The target is an anti-sigma factor antagonist from Chloroflexota, or possibly one domain of it.

Target sequence: MEITITTTGVIDQIIITGSIDALTAPQLINTINAHIHDGHPNVIADFSKVEFMSSAGLRAILASVKEARANGGDFRLAAPQPNVEKVLKMSGFHNIVKVFTNVDDALASFESQNNG

The binder is a nanobody, numbered sequentially along its chain, and it starts as: QVQLVESGGGLVQAGDSLRLSCAASGRTSDIFLMAWFRQAPGKEREFVAAIDWSDGDTYYADSVRGRFTISKDNAKNTVNLRMNSLKSEDTAIYYCAAIEITEDEETGEVFIELYWGQGTQVTVSS

Backbone model:
Amino acid sequence: MEITITTTGVIDQIIITGSIDALTAPQLINTINAHIHDGHPNVIADFSKVEFMSSAGLRAILASVKEARANGGDFRLAAPQPNVEKVLKMSGFHNIVKVFTNVDDALASFESQNNG
Amino acid sequence: QVQLVESGGGLVQAGDSLRLSCAASGRTSDIFLMAWFRQAPGKEREFVAAIDWSDGDTYYADSVRGRFTISKDNAKNTVNLRMNSLKSEDTAIYYCAAIEITEDEETGEVFIELYWGQGTQVTVSS
Repeated sequence: MEITITTTGVIDQIIITGSIDALTAPQLINTINAHIHDGHPNVIADFSKVEFMSSAGLRAILASVKEARANGGDFRLAAPQPNVEKVLKMSGFHNIVKVFTNVDDALASFESQNNG
Repeated sequence: QVQLVESGGGLVQAGDSLRLSCAASGRTSDIFLMAWFRQAPGKEREFVAAIDWSDGDTYYADSVRGRFTISKDNAKNTVNLRMNSLKSEDTAIYYCAAIEITEDEETGEVFIELYWGQGTQVTVSS
């Protein structure tokens, strides 16, 4: 699993490549939490290159949402592949984490909050 | 199978508090989350709150955050929803849900099932 981070304004885009499972989820959680605690609580997780996600990945998503919101921001998902998107919908997790078809829509979602 | 029974609904006035309970019975070993959903007349069922069954972490819809509290009682296998500062917009049938997640040991494929209670009516009058 590879993690690449790009910052656009006040938003961190975290690009995840590969599989999120019990072996890889701790690294993902630690990376996201470090960025949130370093003052970057607005996170877009780019899932376009996530090929597989186990139940450990679902828990990592929930933990990241909780941490971002506790620090005044939000954790949002972009571009999940069909297999991951199905899991998010069937689990109801799309009610907890905001999911977008592409990164541009996820970025726009943070811009609308600046008007409120 | 999981069986869920809600209780605690009723008619209250705006600003009042109310507590819902959901008792879970049957096979509960695969429960990942317990949740509350609600459905107002003419609207789709919407998420209200969830609690992670293993570690107790909680999650809330924006419309109820700060007003509602979800909690669990492991000894009684129950989930509670304390609803404070109720508004007329909170009027709905409230459903308890259990979200089960299992994983195929060979393929890693995730299987998800939702179980629903029968619902309890909450009516908030102005």

The site is mostly helical. Here the target presents nonpolar L58, L62, V65, V87, M90, F93 and I96, basic R59, K66 and R69, and polar S55, S91 and N95, beside loop residues F52, M53 and S54. All structures are computer models, and every effect on binding is predicted from them, not measured. Each mutant is compared with the parent, the best design so far.

## Mutant 1

Problem: What do two positive charges, Y59R+L114K, do to the binder?

Solution: They bring a large predicted loss. In the parent, CDR2's Y59 rests against target L62 and I96, while CDR3's L114 grazes target M90. The mutant cannot be placed reliably, so a penalty for putting charge on that nonpolar patch is only an inference.

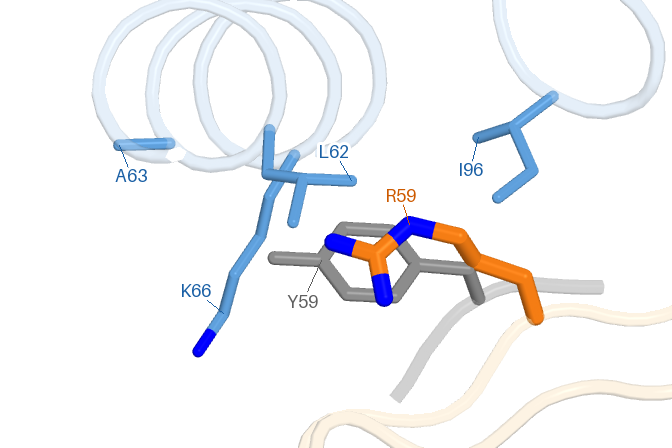
Y59R near target L62, K66 and I96, with the old side chain gray, the new one orange and target residues blue. Each close-up shows one of several predicted models, with close polar atoms joined by dashes; the discussion ignores those that don't recur across predictions.

## Mutant 2

Problem: How does the wholly nonpolar exchange F32L+I99L fare?

Solution: It ranks lower. In CDR1, F32 lies against target R59 and F93, whereas leucine meets L58 instead. Binder L99 makes fuller contact with target S91. Losing the broad aromatic face may be the cost, though neither substitution is isolated.

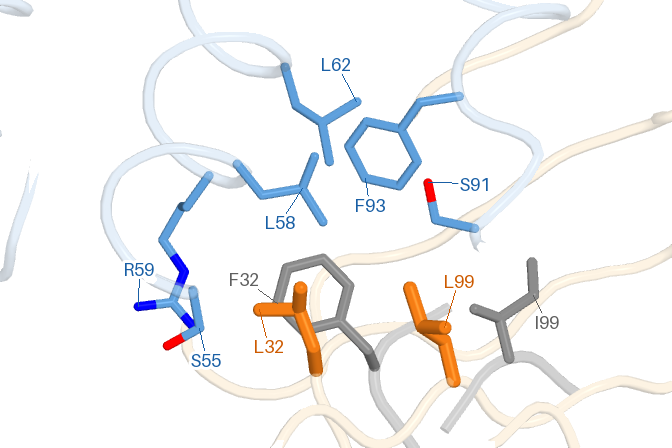
F32L+I99L beside target L58, R59, S91 and F93.

## Mutant 3

Problem: Does adding a small side chain to CDR3 with G108S matter?

Solution: The rank is essentially unchanged. Glycine skims target F52, and serine skims both F52 and S54, suggesting a peripheral position. The parent stays.

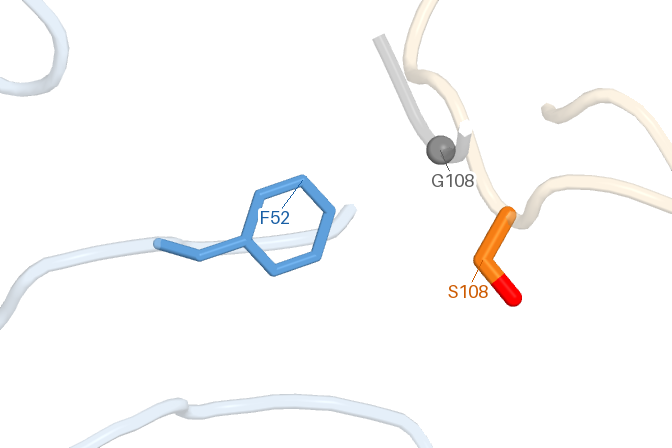
G108S beside target F52.

## Mutant 4

Problem: What happens when a longer acid accompanies a lysine in D52E+L114K?

Solution: This is a predicted gain, and both substitutions carry forward. Binder residue 52 trades a salt bridge with target R59 for packing against L62, plausibly through its extra methylene. K114 only brushes target K89 and M90. Either could contribute, but lysine's acceptance here points to Y59R as the likely trouble in the first mutant.

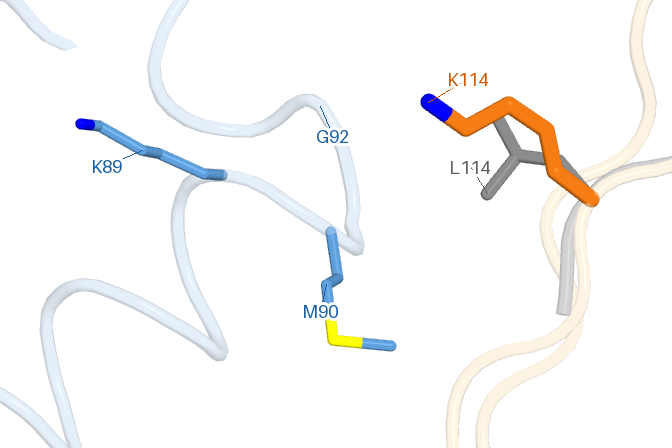
L114K near target K89, M90 and G92.

## Mutant 5

Problem: Where does D57E+G108D land, lengthening one acid and adding another?

Solution: It ranks worse than the new parent. Either acid at binder position 57 forms a salt bridge with target K66, so length adds nothing evident. D108 now presses against target F52, where a carboxylate may lose hydration without gaining a charged partner.

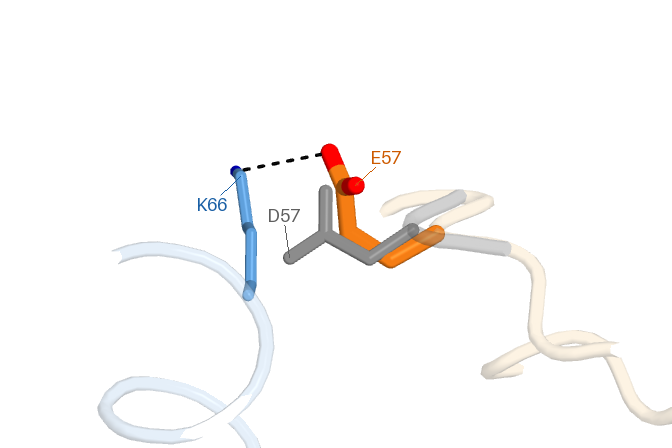
D57E beside target K66.

## Mutant 6

Problem: What follows from the polar replacements L33S+T107N?

Solution: The design ranks far lower. Serine gives up L33's contact with target F93, and binder I101 also leaves target L58. Position 107 remains at the fringe of target F52, so disrupted hydrophobic packing around position 33 is the likelier cause.

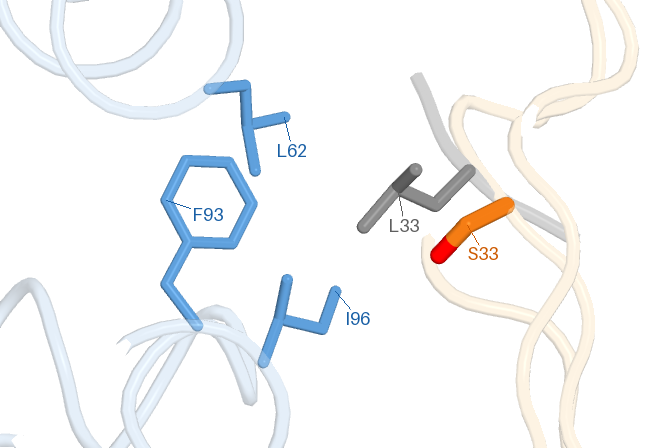
L33S near target L62, F93 and I96.

## Mutant 7

Problem: What comes of shortening two side chains with D57G+E103D?

Solution: The mutant ranks higher and becomes the parent. D103 keeps the hydrogen bonds to target S55, including its backbone, and now packs against it too. G57 surrenders the salt bridge to target K66, but binder E52 takes it over, while V110 gains target V87. A snugger acid and a more flexible CDR2 may both help.

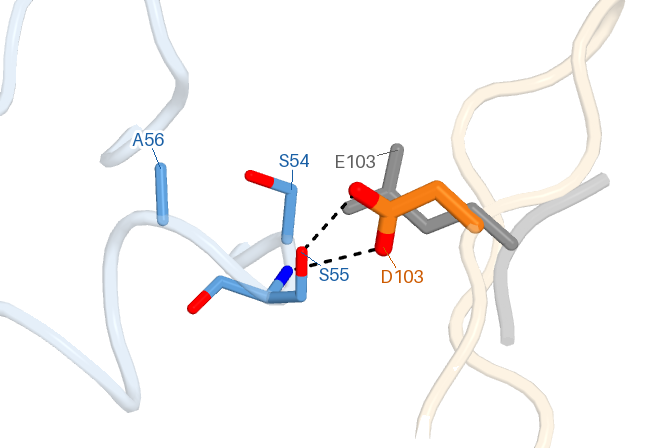
E103D beside target S54, S55 and A56.

## Mutant 8

Problem: How does CDR3 respond to the acid and ring of V110E+I112F?

Solution: The predicted loss is large. I112 sits against target V87, M90 and S91; phenylalanine keeps V87 but turns toward S55 and L58. E110 hydrogen-bonds to target S55, while binder D103 loses those bonds and I101 loses target L58. The newcomers appear to displace their neighbours.

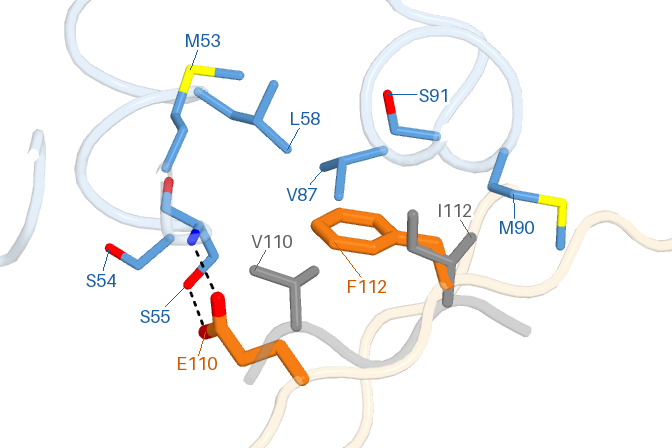
V110E+I112F among target S55, L58, V87, M90 and S91.

## Mutant 9

Problem: What is the effect of S54A+Y59M, which removes two hydroxyls from CDR2?

Solution: The pair ranks lower. Binder position 54 remains marginal to target R59, methionine keeps target L62 and I96, and framework F47 gains I96. These contacts do not explain the drop, although a flexible chain may fit less well than a ring.

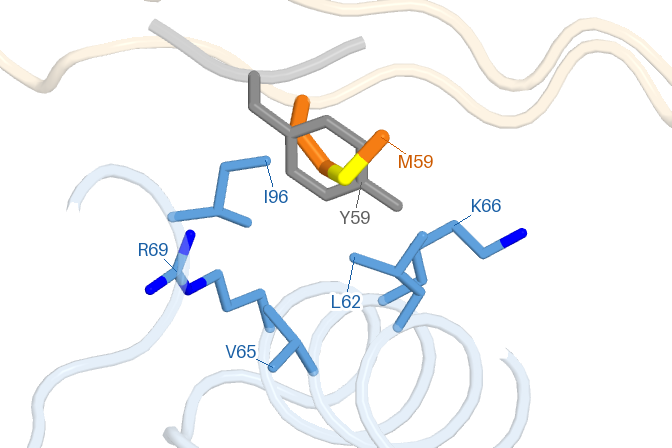
Y59M near target L62, V65, K66 and I96.

## Mutant 10

Problem: How do histidine and arginine fare in Y59H+I112R?

Solution: Together they rank far worse. H59 retains target I96 but loses L62, and R112 retains target M90 and S91 but loses V87. Binder E52's bridge to target K66 also goes. Both substitutions bring polarity to surfaces that seem to prefer hydrocarbon.

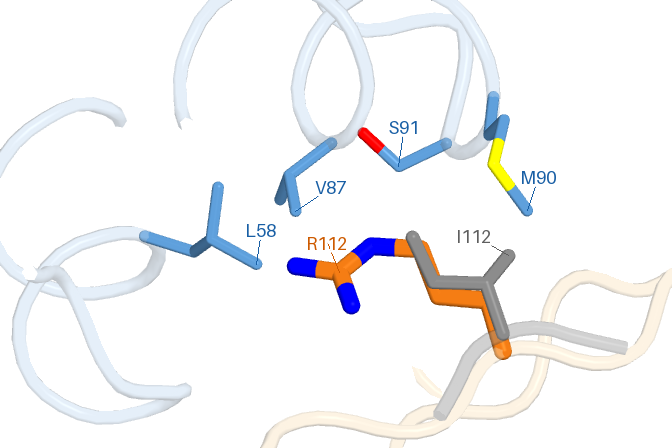
I112R near target L58, V87, M90 and S91.

## Mutant 11

Problem: What does Y59N do on its own?

Solution: It causes a large predicted loss. Asparagine reaches target I96 but not L62, and binder E52 again loses target K66. This single substitution shows that position 59 matters, probably because a large ring covers the nonpolar patch and steadies the surrounding loop.

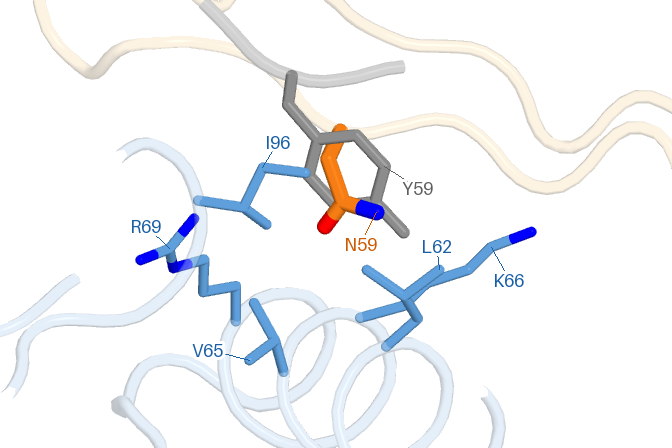
Y59N near target L62, K66 and I96.

## Mutant 12

Problem: How do the polar rings of F32Y+I101H compare with the parent's side chains?

Solution: The mutant ranks much lower. Y32 preserves contact with target R59, L62 and F93. Residue 101, however, shifts from target L58 to S55, and binder I112 loses target V87. That casts suspicion on histidine without clearing the tyrosine hydroxyl.

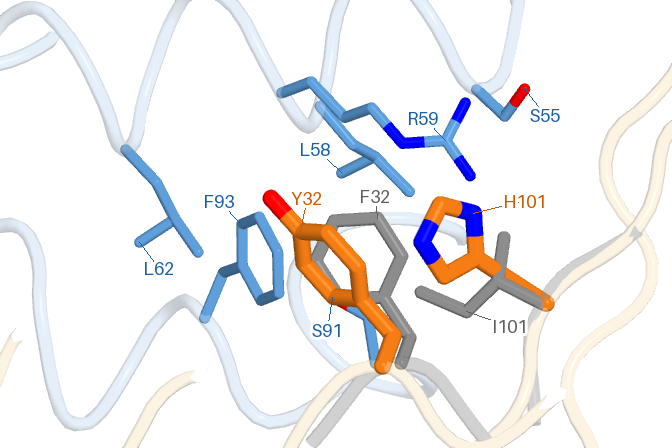
F32Y+I101H among target S55, L58, R59, L62 and F93.

## Mutant 13

Problem: Does the added nonpolar surface of D55F+T107I move the ranking?

Solution: It stays about level, and the parent is retained. F55 settles against target R59, while I107 finds no lasting partner. Binder E52 switches its bridge from target K66 to R59, Y59 hydrogen-bonds to target L62's backbone, and V110 exchanges target V87 for F52. These changes may simply cancel.

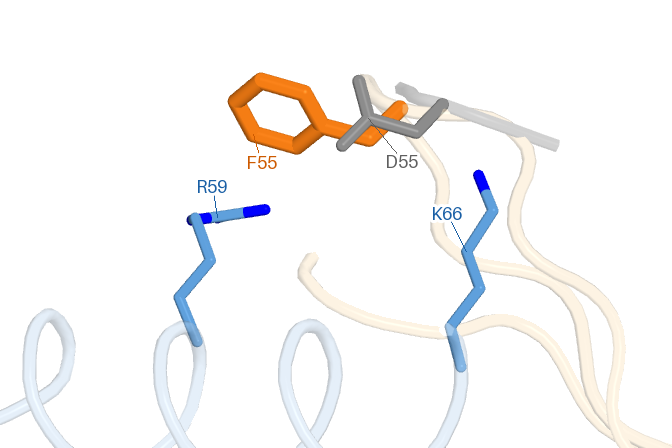
D55F beside target R59 and K66.

## Mutant 14

Problem: What results from placing a larger ring and an amide in CDR3 with I101Y+K114N?

Solution: A predicted loss results. Tyrosine leaves target L58 for S55 and R59. N114 adds a hydrogen bond to target M90's backbone, and V110 gains target S55, yet these apparently cannot make up for the packing that isoleucine provides.

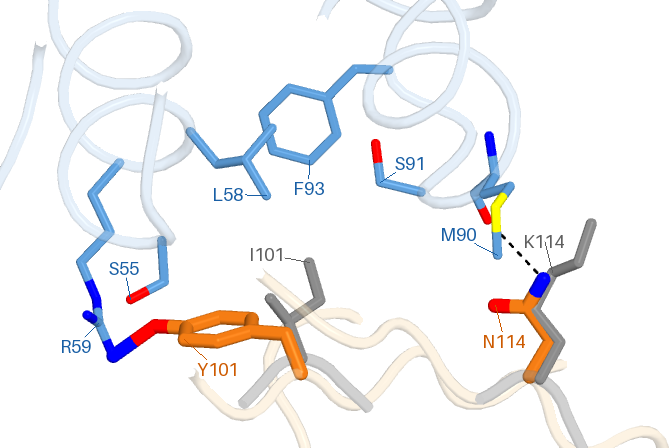
I101Y+K114N near target S55, L58, R59 and M90.

## Mutant 15

Problem: What about L33F+D103L, enlarging one nonpolar residue and introducing another?

Solution: This ranks far worse. F33 keeps target F93 and adds L62 and I96, and binder K114 leans on target M90. But L103, now against target S54, cannot make aspartate's hydrogen bonds to S55. Their loss, crowding at position 33, or both could be responsible.

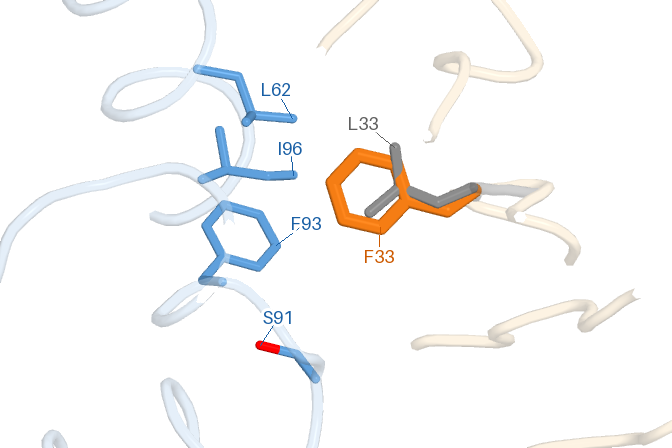
L33F among target L62, S91, F93 and I96.

## Mutant 16

Problem: What does removing just a hydroxyl with Y59F change?

Solution: The design ranks better and becomes the parent. Phenylalanine keeps target L62 and I96 and adds V65 and K66. Without a hydroxyl needing water or a bonding partner, the ring presumably nestles closer to the helix. A preference for a nonpolar aromatic also fits the mutants carrying arginine, methionine, histidine and asparagine here.

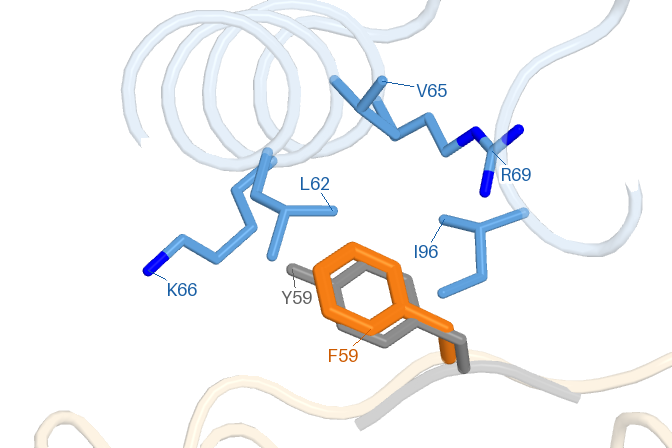
Y59F among target L62, V65, K66 and I96.

## Mutant 17

Problem: How do the conservative substitutions L33V+I101L turn out?

Solution: They rank lower. V33 still meets target F93, and L101 keeps target L58 while it and V110 gain target S55. Elsewhere, binder F32 loses target L58 and E52 loses target L62, suggesting that small changes in shape disturb neighbouring packing.

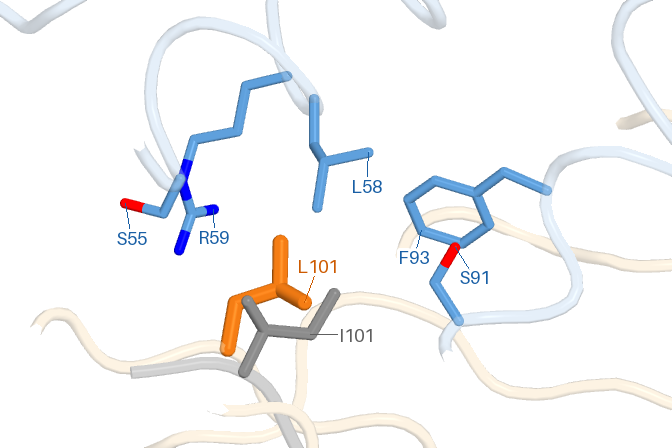
I101L near target S55, L58, R59 and F93.

## What the target wants

The best design is mutant 16, which carries D52E+D57G+Y59F+E103D+L114K. It ranks far higher than the start, and its interface is modelled with confidence.

Final sequence: QVQLVESGGGLVQAGDSLRLSCAASGRTSDIFLMAWFRQAPGKEREFVAAIEWSDGGTFYADSVRGRFTISKDNAKNTVNLRMNSLKSEDTAIYYCAAIEITDDEETGEVFIEKYWGQGTQVTVSS

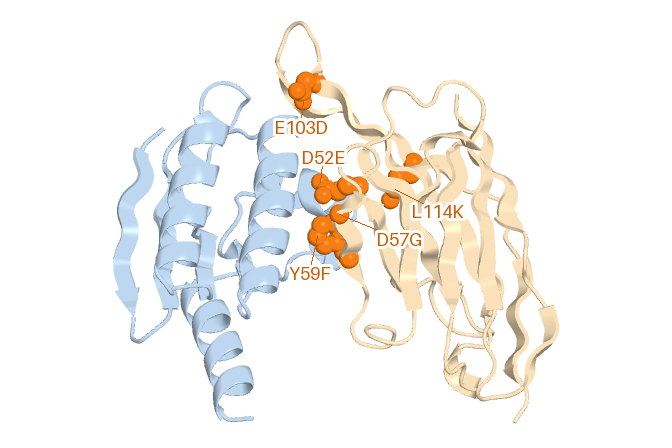
The final complex, with the target pale blue, the binder pale orange and side chains that differ from the start as orange spheres.

The predictions favor a closely fitted nonpolar centre. The clearest preference is phenylalanine at binder position 59, against target L62, V65, K66 and I96. Paired substitutions also support keeping aromatic F32 across target L58, R59, L62 and F93, leucine at 33 against target F93, and branched isoleucines at 101 and 112, the first on target L58 and the second on V87, M90 and S91.

Around that centre, they favor a short acid at binder position 103 to hydrogen-bond with target S55, and small, nonpolar V110 against target S54 and V87. Binder E52 and D55 form salt bridges with target K66, though D55 appears replaceable.

They disfavor polar or charged replacements in the centre, bulk that displaces neighbours, and giving up D103's hydrogen bonds. Even when a mutant adds contacts, it often ranks lower if it disturbs those already in place.